# Fitting a Minibinder to a Deazaflavin-Dependent Oxidoreductase

The surface this binder covers runs across helices, strands and loops, mixing aromatic and proline patches with basic side chains. It belongs to the target, a deazaflavin-dependent oxidoreductase of the nitroreductase family from Microlunatus. All structures and binding effects here are computed, not measured, and may be mistaken.

Target sequence: MGIRDRVSEHPADQQRLADKSAGYRKLPGRSSRLMNRFVPLAVKAFFMVVLHTPLHPLLSRRWASLEFTGRKSGKVFHTPIGYYREGDRVWITTGSPWWKNLRGGARVRILIRLKACEGTADVVSDPVEAARRLRQILDAVPTLAYPGDVRIVDGKVSDAELDRVIAAGRKVMEIRLLPGS

Starting binder, 65 residues in two helices: EEEGLSEEERRRRLLIELTIASAAEYHSNGIALEDDPDDEEKVARRKEYDASLEKKMAALLEGLS

Predicted structure:
Amino acid sequence: MGIRDRVSEHPADQQRLADKSAGYRKLPGRSSRLMNRFVPLAVKAFFMVVLHTPLHPLLSRRWASLEFTGRKSGKVFHTPIGYYREGDRVWITTGSPWWKNLRGGARVRILIRLKACEGTADVVSDPVEAARRLRQILDAVPTLAYPGDVRIVDGKVSDAELDRVIAAGRKVMEIRLLPGS
Amino acid sequence: EEEGLSEEERRRRLLIELTIASAAEYHSNGIALEDDPDDEEKVARRKEYDASLEKKMAALLEGLS
């Protein structure tokens, strides 16, 4: 039997493996978890370094660095983001309110495989289209199902589950890449 | 290409990828608060997501050790 079948890219298998490996350990809420407090900062630094250096092939197949301006603060933010690309269009997703900064053709930069591209962003307003593109994003970056609490049934994410997470507020955004970026 | 990796190596890679995905989500959740720190909805949402993601990442990292 192929090892690939046991460590598959399907969200259901990922969820089962994560749950099995995680166990059901309690988090005591303090001292024994100091390493865990630093993981998000360390991973952020790692993403930003790798995606901007010749090491990008390790991650850049599935992950990009998105740069956008906050609508309230005017600050420039950078975030790693999983993506699906089709020609000059890139689709991304978030369940977090920062999606509000990517409305109405908002200007963004996105670093894909060391290529910094400029683009205009908008939210996919049609829920049917959003669900379709979310499936494509999850097919390209299956590990996103885990932090997004996207349920997997029989090795697949059902249409009903995609509809549920869209209805619960998860947004899908389209970035149209500009030529000559 | 993951062909030729042992079952243990494939599991470890999956756990690392899930941790990275969870950390990316954790980071992106913080942006909304940093952009608009007075928004009570974003503060509450940040706390909820942070607690959930911290538990997920801690469990994944324990599986790697």
């Amino acid at each position: 039997m192929g090892i690939r079948d046991r460590v598959s890219e399907h969200p259901a298998d990922q969820q089962r493996l994560a749950d099995k490996s995680a166990g059901y350990r309690k988090l005591p809420g303090r001292s024994s978890r100091l390493m865990n407090r630093f993981v998000p900062l360390a991973v952020k630094a790692f993403f930003m370094v790798v995606l901007h250096t010749p090491l990008h092939p390790l991650l850049s197949r599935r992950w990009a660095s998105l740069e956008f301006t906050g609508r309230k603060s005017g600050k420039v933010f950078h975030t790693p983001i999983g993506y699906y690309r089709e020609g000059d269009r890139v689709w991304i997703t978030t369940g977090s309110p920062w999606w509000k900064n990517l409305r109405g053709g908002a200007r963004v930069r996105i670093l894909i495989r060391l290529k910094a591209c400029e683009g205009t962003a908008d939210v996919v307003s049609d829920p049917v289209e959003a669900a379709r593109r979310l499936r494509q994003i999850l097919d390209a970056v299956p590990t996103l199902a885990y932090p997004g609490d996207v349920r997997i049934v029989d090795g697949k994410v059902s249409d009903a589950e995609l509809d549920r997470v869209i209805a619960a507020g998860r947004k899908v955004m389209e970035i149209r890449l500009l030529p000559g970026s | 290409e993951e062909e030729g990796l042992s079952e243990e190596e494939r599991r470890r890679r999956l756990l690392i990828e899930l941790t990275i995905a969870s950390a990316a989500e954790y980071h992106s959740n913080g942006i909304a608060l940093e952009d608009d720190p007075d928004d009570e909805e974003k503060v509450a949402r940040r706390k909820e997501y942070d607690a959930s993601l911290e538990k997920k990442m801690a469990a994944l990292l324990e599986g790697l050790s």

Each variant is built on the template, the best design so far, and compared with it. Substitutions are always in the binder, and target residues are labelled as such.

## The first helix and its neighbours

Problem: What does S to Y at position 28 do?

Solution: It is predicted to impair binding severely. S28, on the first helix, hydrogen-bonds to target W98 and rests against it. The variant has no reliable placement, perhaps because tyrosine lacks room.

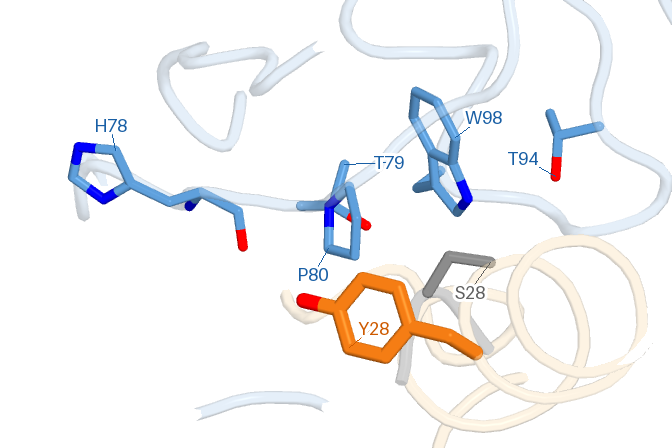
S to Y at position 28, overlaid on the template pose near target T94 and W98, with the old side chain gray, the new orange and the target blue. Here and below, any dashes link polar atoms that lie close in one sampled model; the text goes by what most predictions agree on, which may be fewer bonds.

Problem: How do L to I at position 18 and K to R at position 56 fare?

Solution: They score below the template. L18 and K56 both contact target Y146, and K56 pairs with target D149. Both substitutions are conservative, yet the pose becomes uncertain, and neither is singled out.

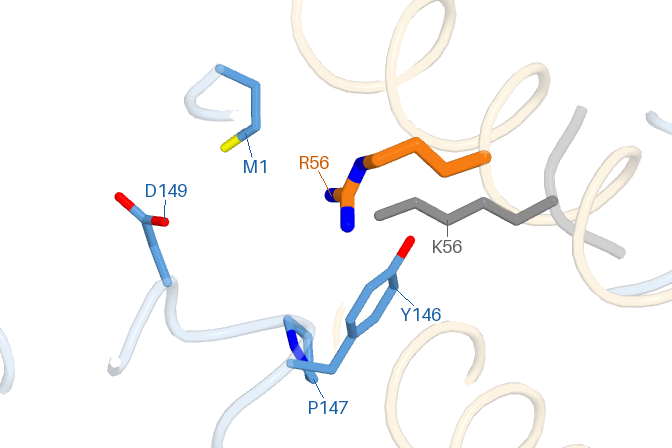
K to R at position 56, near target Y146, P147 and D149.

Problem: What follows from I to L at position 20, A to F at 24 and D to S at 35?

Solution: Predicted binding falls steeply, with no dependable pose. Phenylalanine may crowd target W63 and P80, where A24 sits, and serine may forfeit D35's hydrogen bonds to target loop residues K72 and S73.

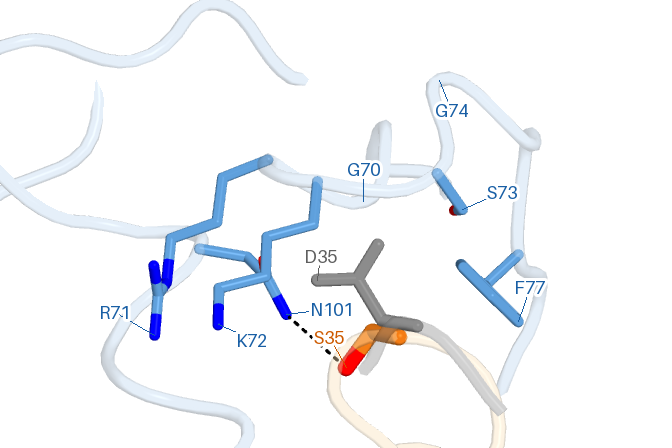
D to S at position 35, near target R71, K72 and S73.

Problem: And S to T at position 22, S to G at 28 and K to V at 42?

Solution: This variant scores far above the template and replaces it. The binder shifts: G28's backbone hydrogen-bonds to target S96, E17 to target W63, and E25 to target T94. On the second helix, V42 keeps lysine's contact with target P97 without its positive charge near target R71. T22 only grazes the target. A closer fit and less repulsion are plausible, but the credit cannot be divided.

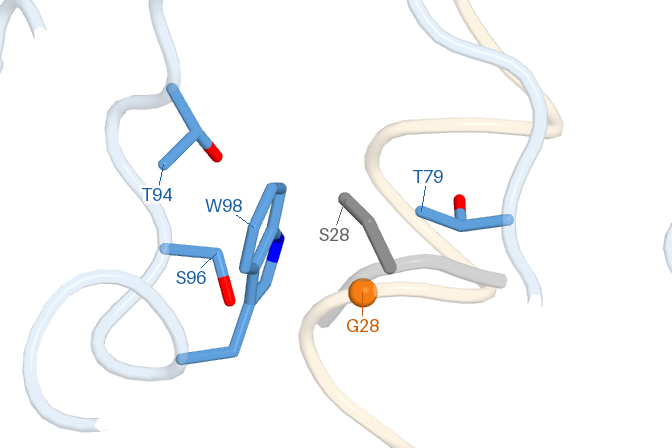
S to G at position 28, near target T94, S96 and W98.

## The amino terminus and the central face

Problem: Does E to L at position 2 matter?

Solution: The variant scores level with the template, which stays. Neither side chain at this loop position holds a steady target contact.

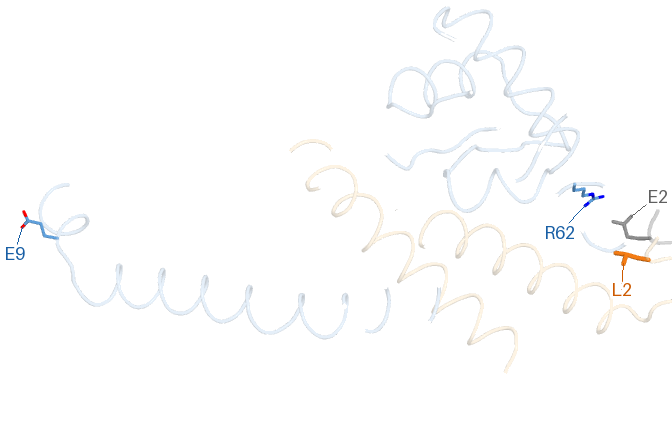
E to L at position 2, with target E9 and R62.

Problem: What comes of L to N at position 18, E to N at 25 and D to W at 36?

Solution: Together they are predicted to impair binding greatly. No trustworthy pose emerges. Possible costs include L18's packing against target T143 and Y146, and the salt bridges from E25 to target R170 and D36 to target R71.

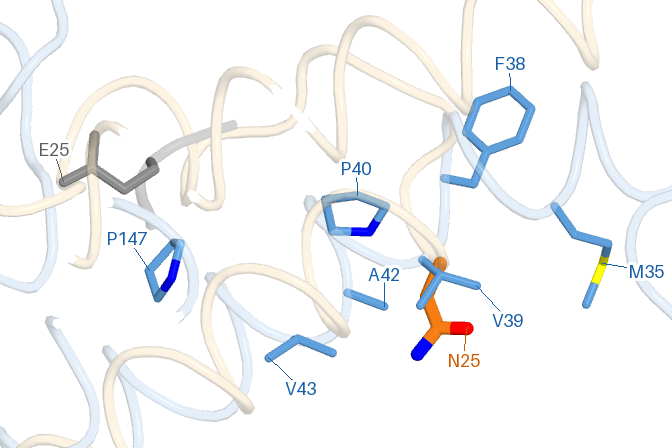
E to N at position 25, overlaid on the template pose, with target V39, V43 and P147.

Problem: How about E to D at position 17, E to V at 25 and E to N at 34?

Solution: The variant lands far below the template. These glutamates pair with target R62, R170 and K75, respectively. Shortening one and neutralizing the others may undo that charge matching, though the new pose is too uncertain to tell.

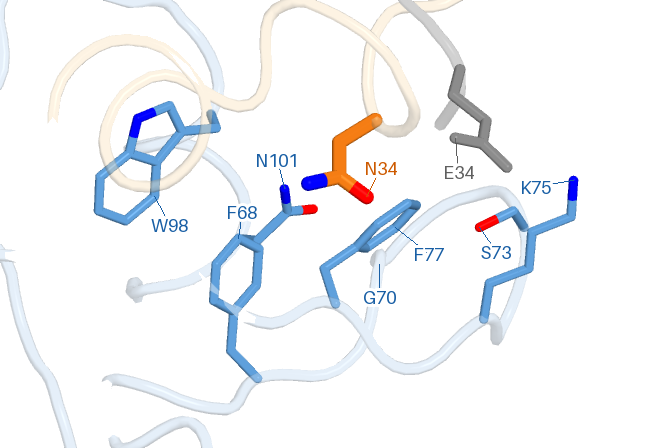
E to N at position 34, overlaid on the template pose near target K75 and F77.

Problem: What happens with A to Y at position 32?

Solution: It is predicted to impair binding sharply. A32 nestles against target P97 and W98, whereas Y32 meets target L41 instead, and E17 loses hydrogen bonds. The ring seems too large for alanine's site.

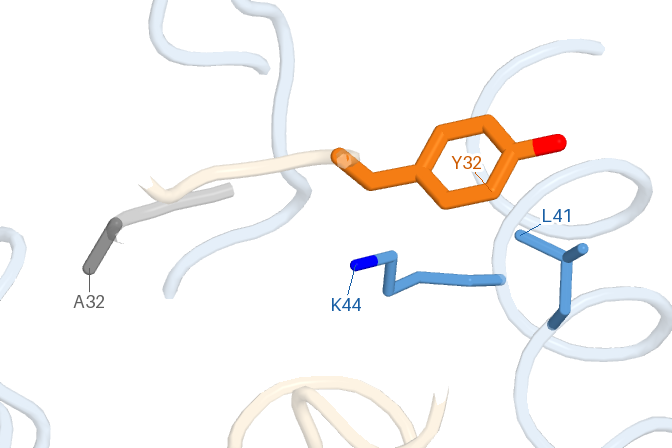
A to Y at position 32 near target L41 and K44, with the template overlaid on the new pose.

Problem: Where do E to D at position 2, E to R at 17 and V to T at 42 rank?

Solution: They score far below the template, without a credible pose. R17 reverses the charge facing target R62, but this combination cannot show whether that is the cause.

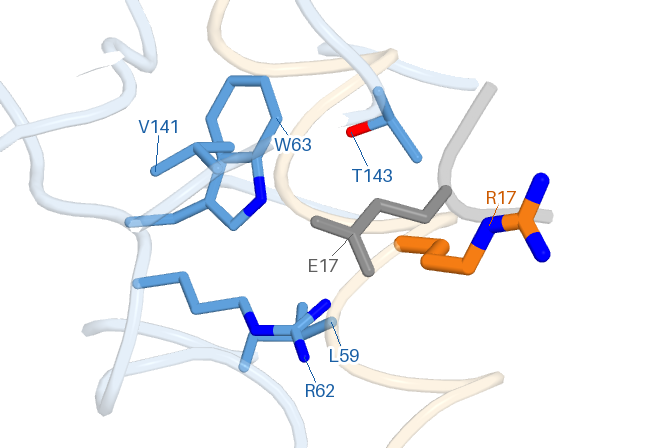
E to R at position 17, overlaid on the template pose near target R62 and W63.

## Across both helices

Problem: What is the effect of I to V at position 20, D to E at 39 and K to R at 56?

Solution: The set is predicted to impair binding. E39 and R56 preserve salt bridges to target K100 and D149, while position 20 trades target F47 for F46 as the binder shifts. These contacts leave the decline unexplained.

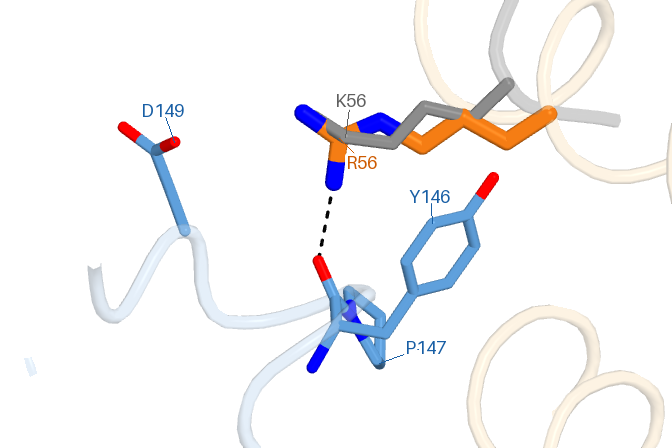
K to R at position 56, beside target Y146, P147 and D149.

Problem: How do A to V at position 32 and M to N at 57 compare?

Solution: They score far below the template, and the binder cannot be placed reliably. M57 only brushes target V39, so suspicion falls on valine, which, like tyrosine, may crowd target P97 and W98.

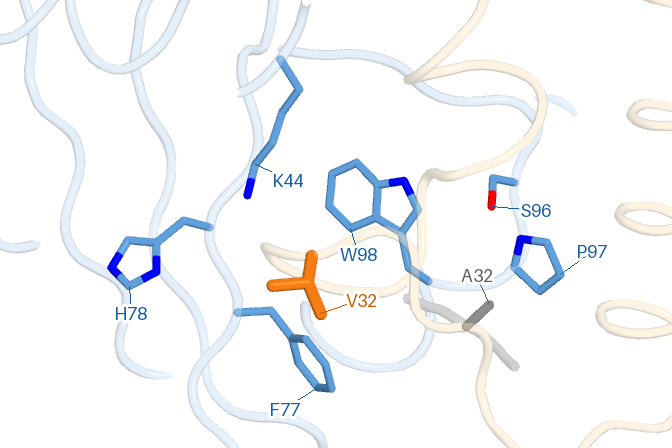
A to V at position 32, overlaid on the template pose near target P97 and W98.

Problem: What about T to L at position 19 with V to T at 42?

Solution: The pair is predicted to improve binding, and both join the template. L19 packs against target V43, which threonine hardly reaches, and M57 gains contact with target P40. T42 still rests on target P97. Added hydrophobic contact may explain the gain, though neither substitution is tested alone.

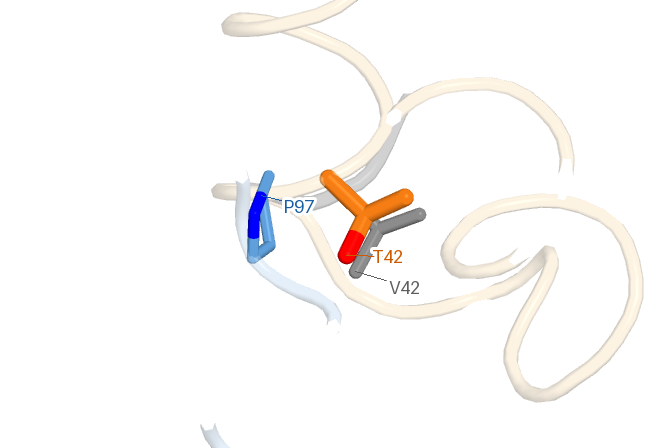
V to T at position 42, beside target P97.

## The second helix

Problem: What does L to I at position 60 change?

Solution: Predicted binding is essentially unchanged, and L60 stays. Both isomers lie against target Y146, which apparently accepts either shape.

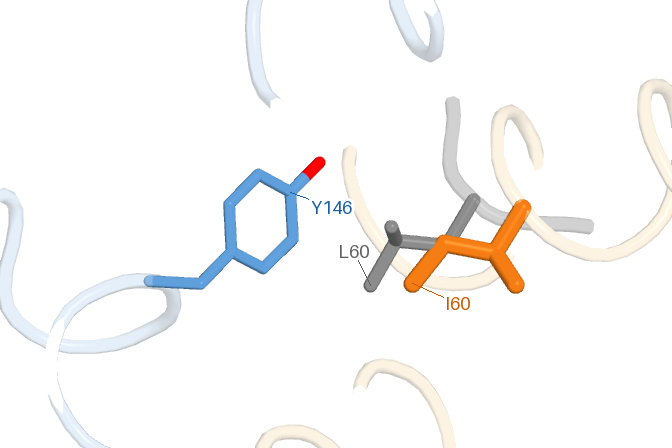
L to I at position 60, beside target Y146.

Problem: How does R to V at position 46 fare?

Solution: It scores above the template and is carried forward. Arginine has no lasting target contact, whereas compact, nonpolar valine meets the ring of target P97. The binder shifts, bringing A21, T22 and A24 against target T143, P147 and P80, respectively, while losing some other contacts. This reseating may matter as much as valine's own contact.

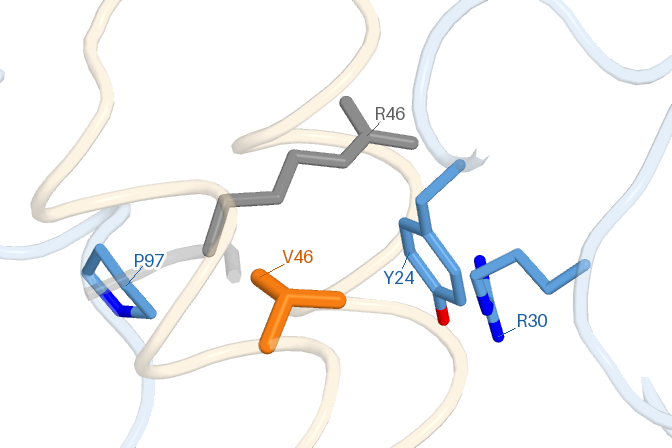
R to V at position 46, with target Y24, R30 and P97.

## The acidic side chains

Problem: What results from E to R at position 17 and D to N at 50?

Solution: The variant scores about even, so the template stands. Salt bridges to target R62 and R30 disappear, while a shift brings I16 against target L58. Those bridges seem dispensable here, or the new packing compensates.

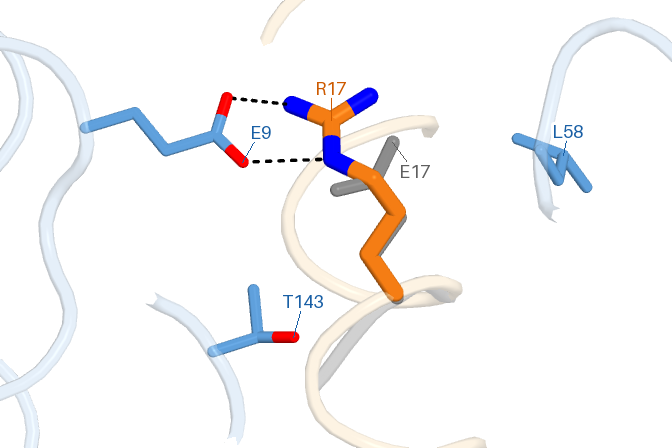
E to R at position 17 near target E9, L58 and T143, with the template overlaid on the new pose.

Problem: And E to Y at position 41 with V to K at 46?

Solution: Predicted binding holds about steady, and neither is kept. Y41 exchanges a salt bridge with target K100 for packing against target P97 and K100. K46 loses valine's contact, and the pose shifts. Gains and losses may cancel.

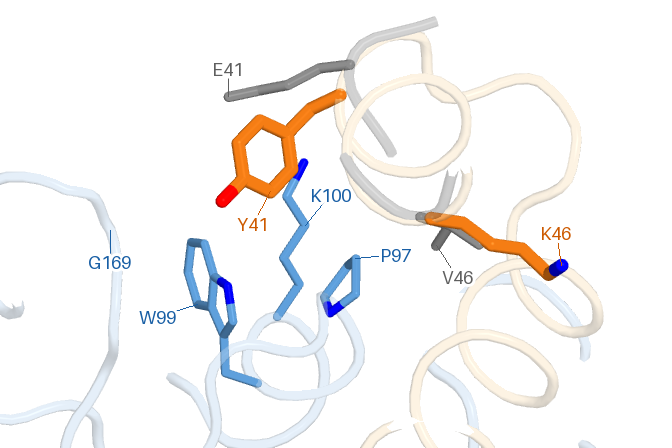
E to Y at position 41 and V to K at 46 near target P97 and K100, with the template overlaid on the new pose.

Problem: What do A to E at position 24 and E to D at 25 bring?

Solution: They score below the template. E24 sets a charge against nonpolar target W63, P80 and I81. The shorter D25 still bonds to target T94 and R170 but no longer reaches target G95 or P147. Either change could be costly.

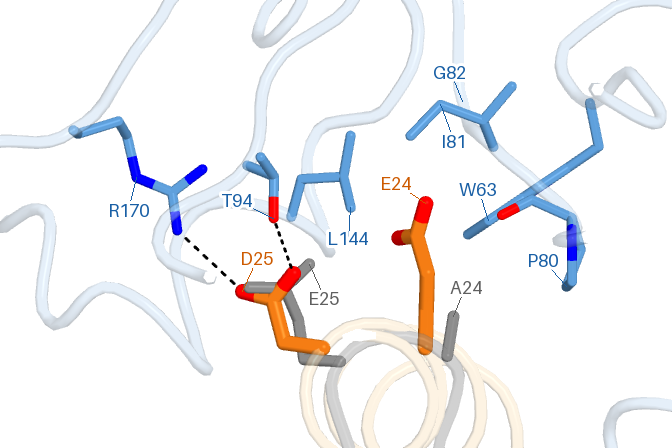
A to E at position 24 and E to D at 25, near target W63, P80, T94 and R170.

## The whole interface

The best design is the template formed by R to V at position 46. It also carries L19, T22, G28 and T42, and scores far above the start with a confidently predicted interface.

Final sequence: EEEGLSEEERRRRLLIELLIATAAEYHGNGIALEDDPDDEETVARVKEYDASLEKKMAALLEGLS

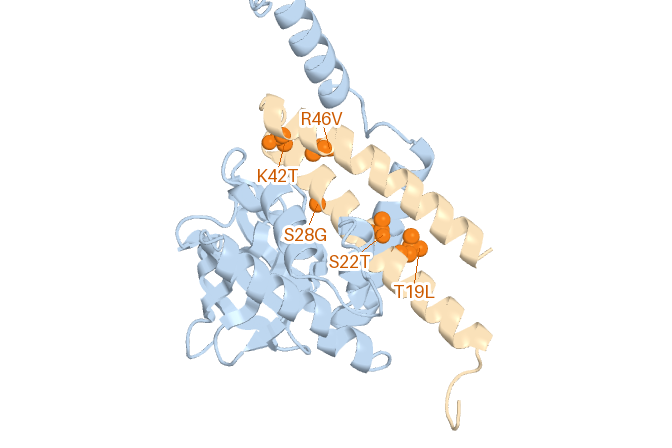
The final complex, with the target pale blue, the binder pale orange and side chains that differ from the start as orange spheres.

The predictions favor small residues along the first helix: A21 and A24 near target W63 and P80, G28 beside target S96, and A32 against target P97 and W98. They also favor keeping the acids E25, E34, D35 and D36, which meet target R170, K75 and R71, although these change only in combinations.

Nonpolar contacts complete the modelled interface: L18 and L60 on target Y146, L19 now on target F38, and V46 on target P97, beside an uncharged position 42. Positions 2 and 60 tolerate the substitutions tried, as can position 17 in one context. The predictions argue most clearly against large aromatics at positions 28 and 32, and more tentatively against enlarging A24, replacing E25 or putting arginine at position 56.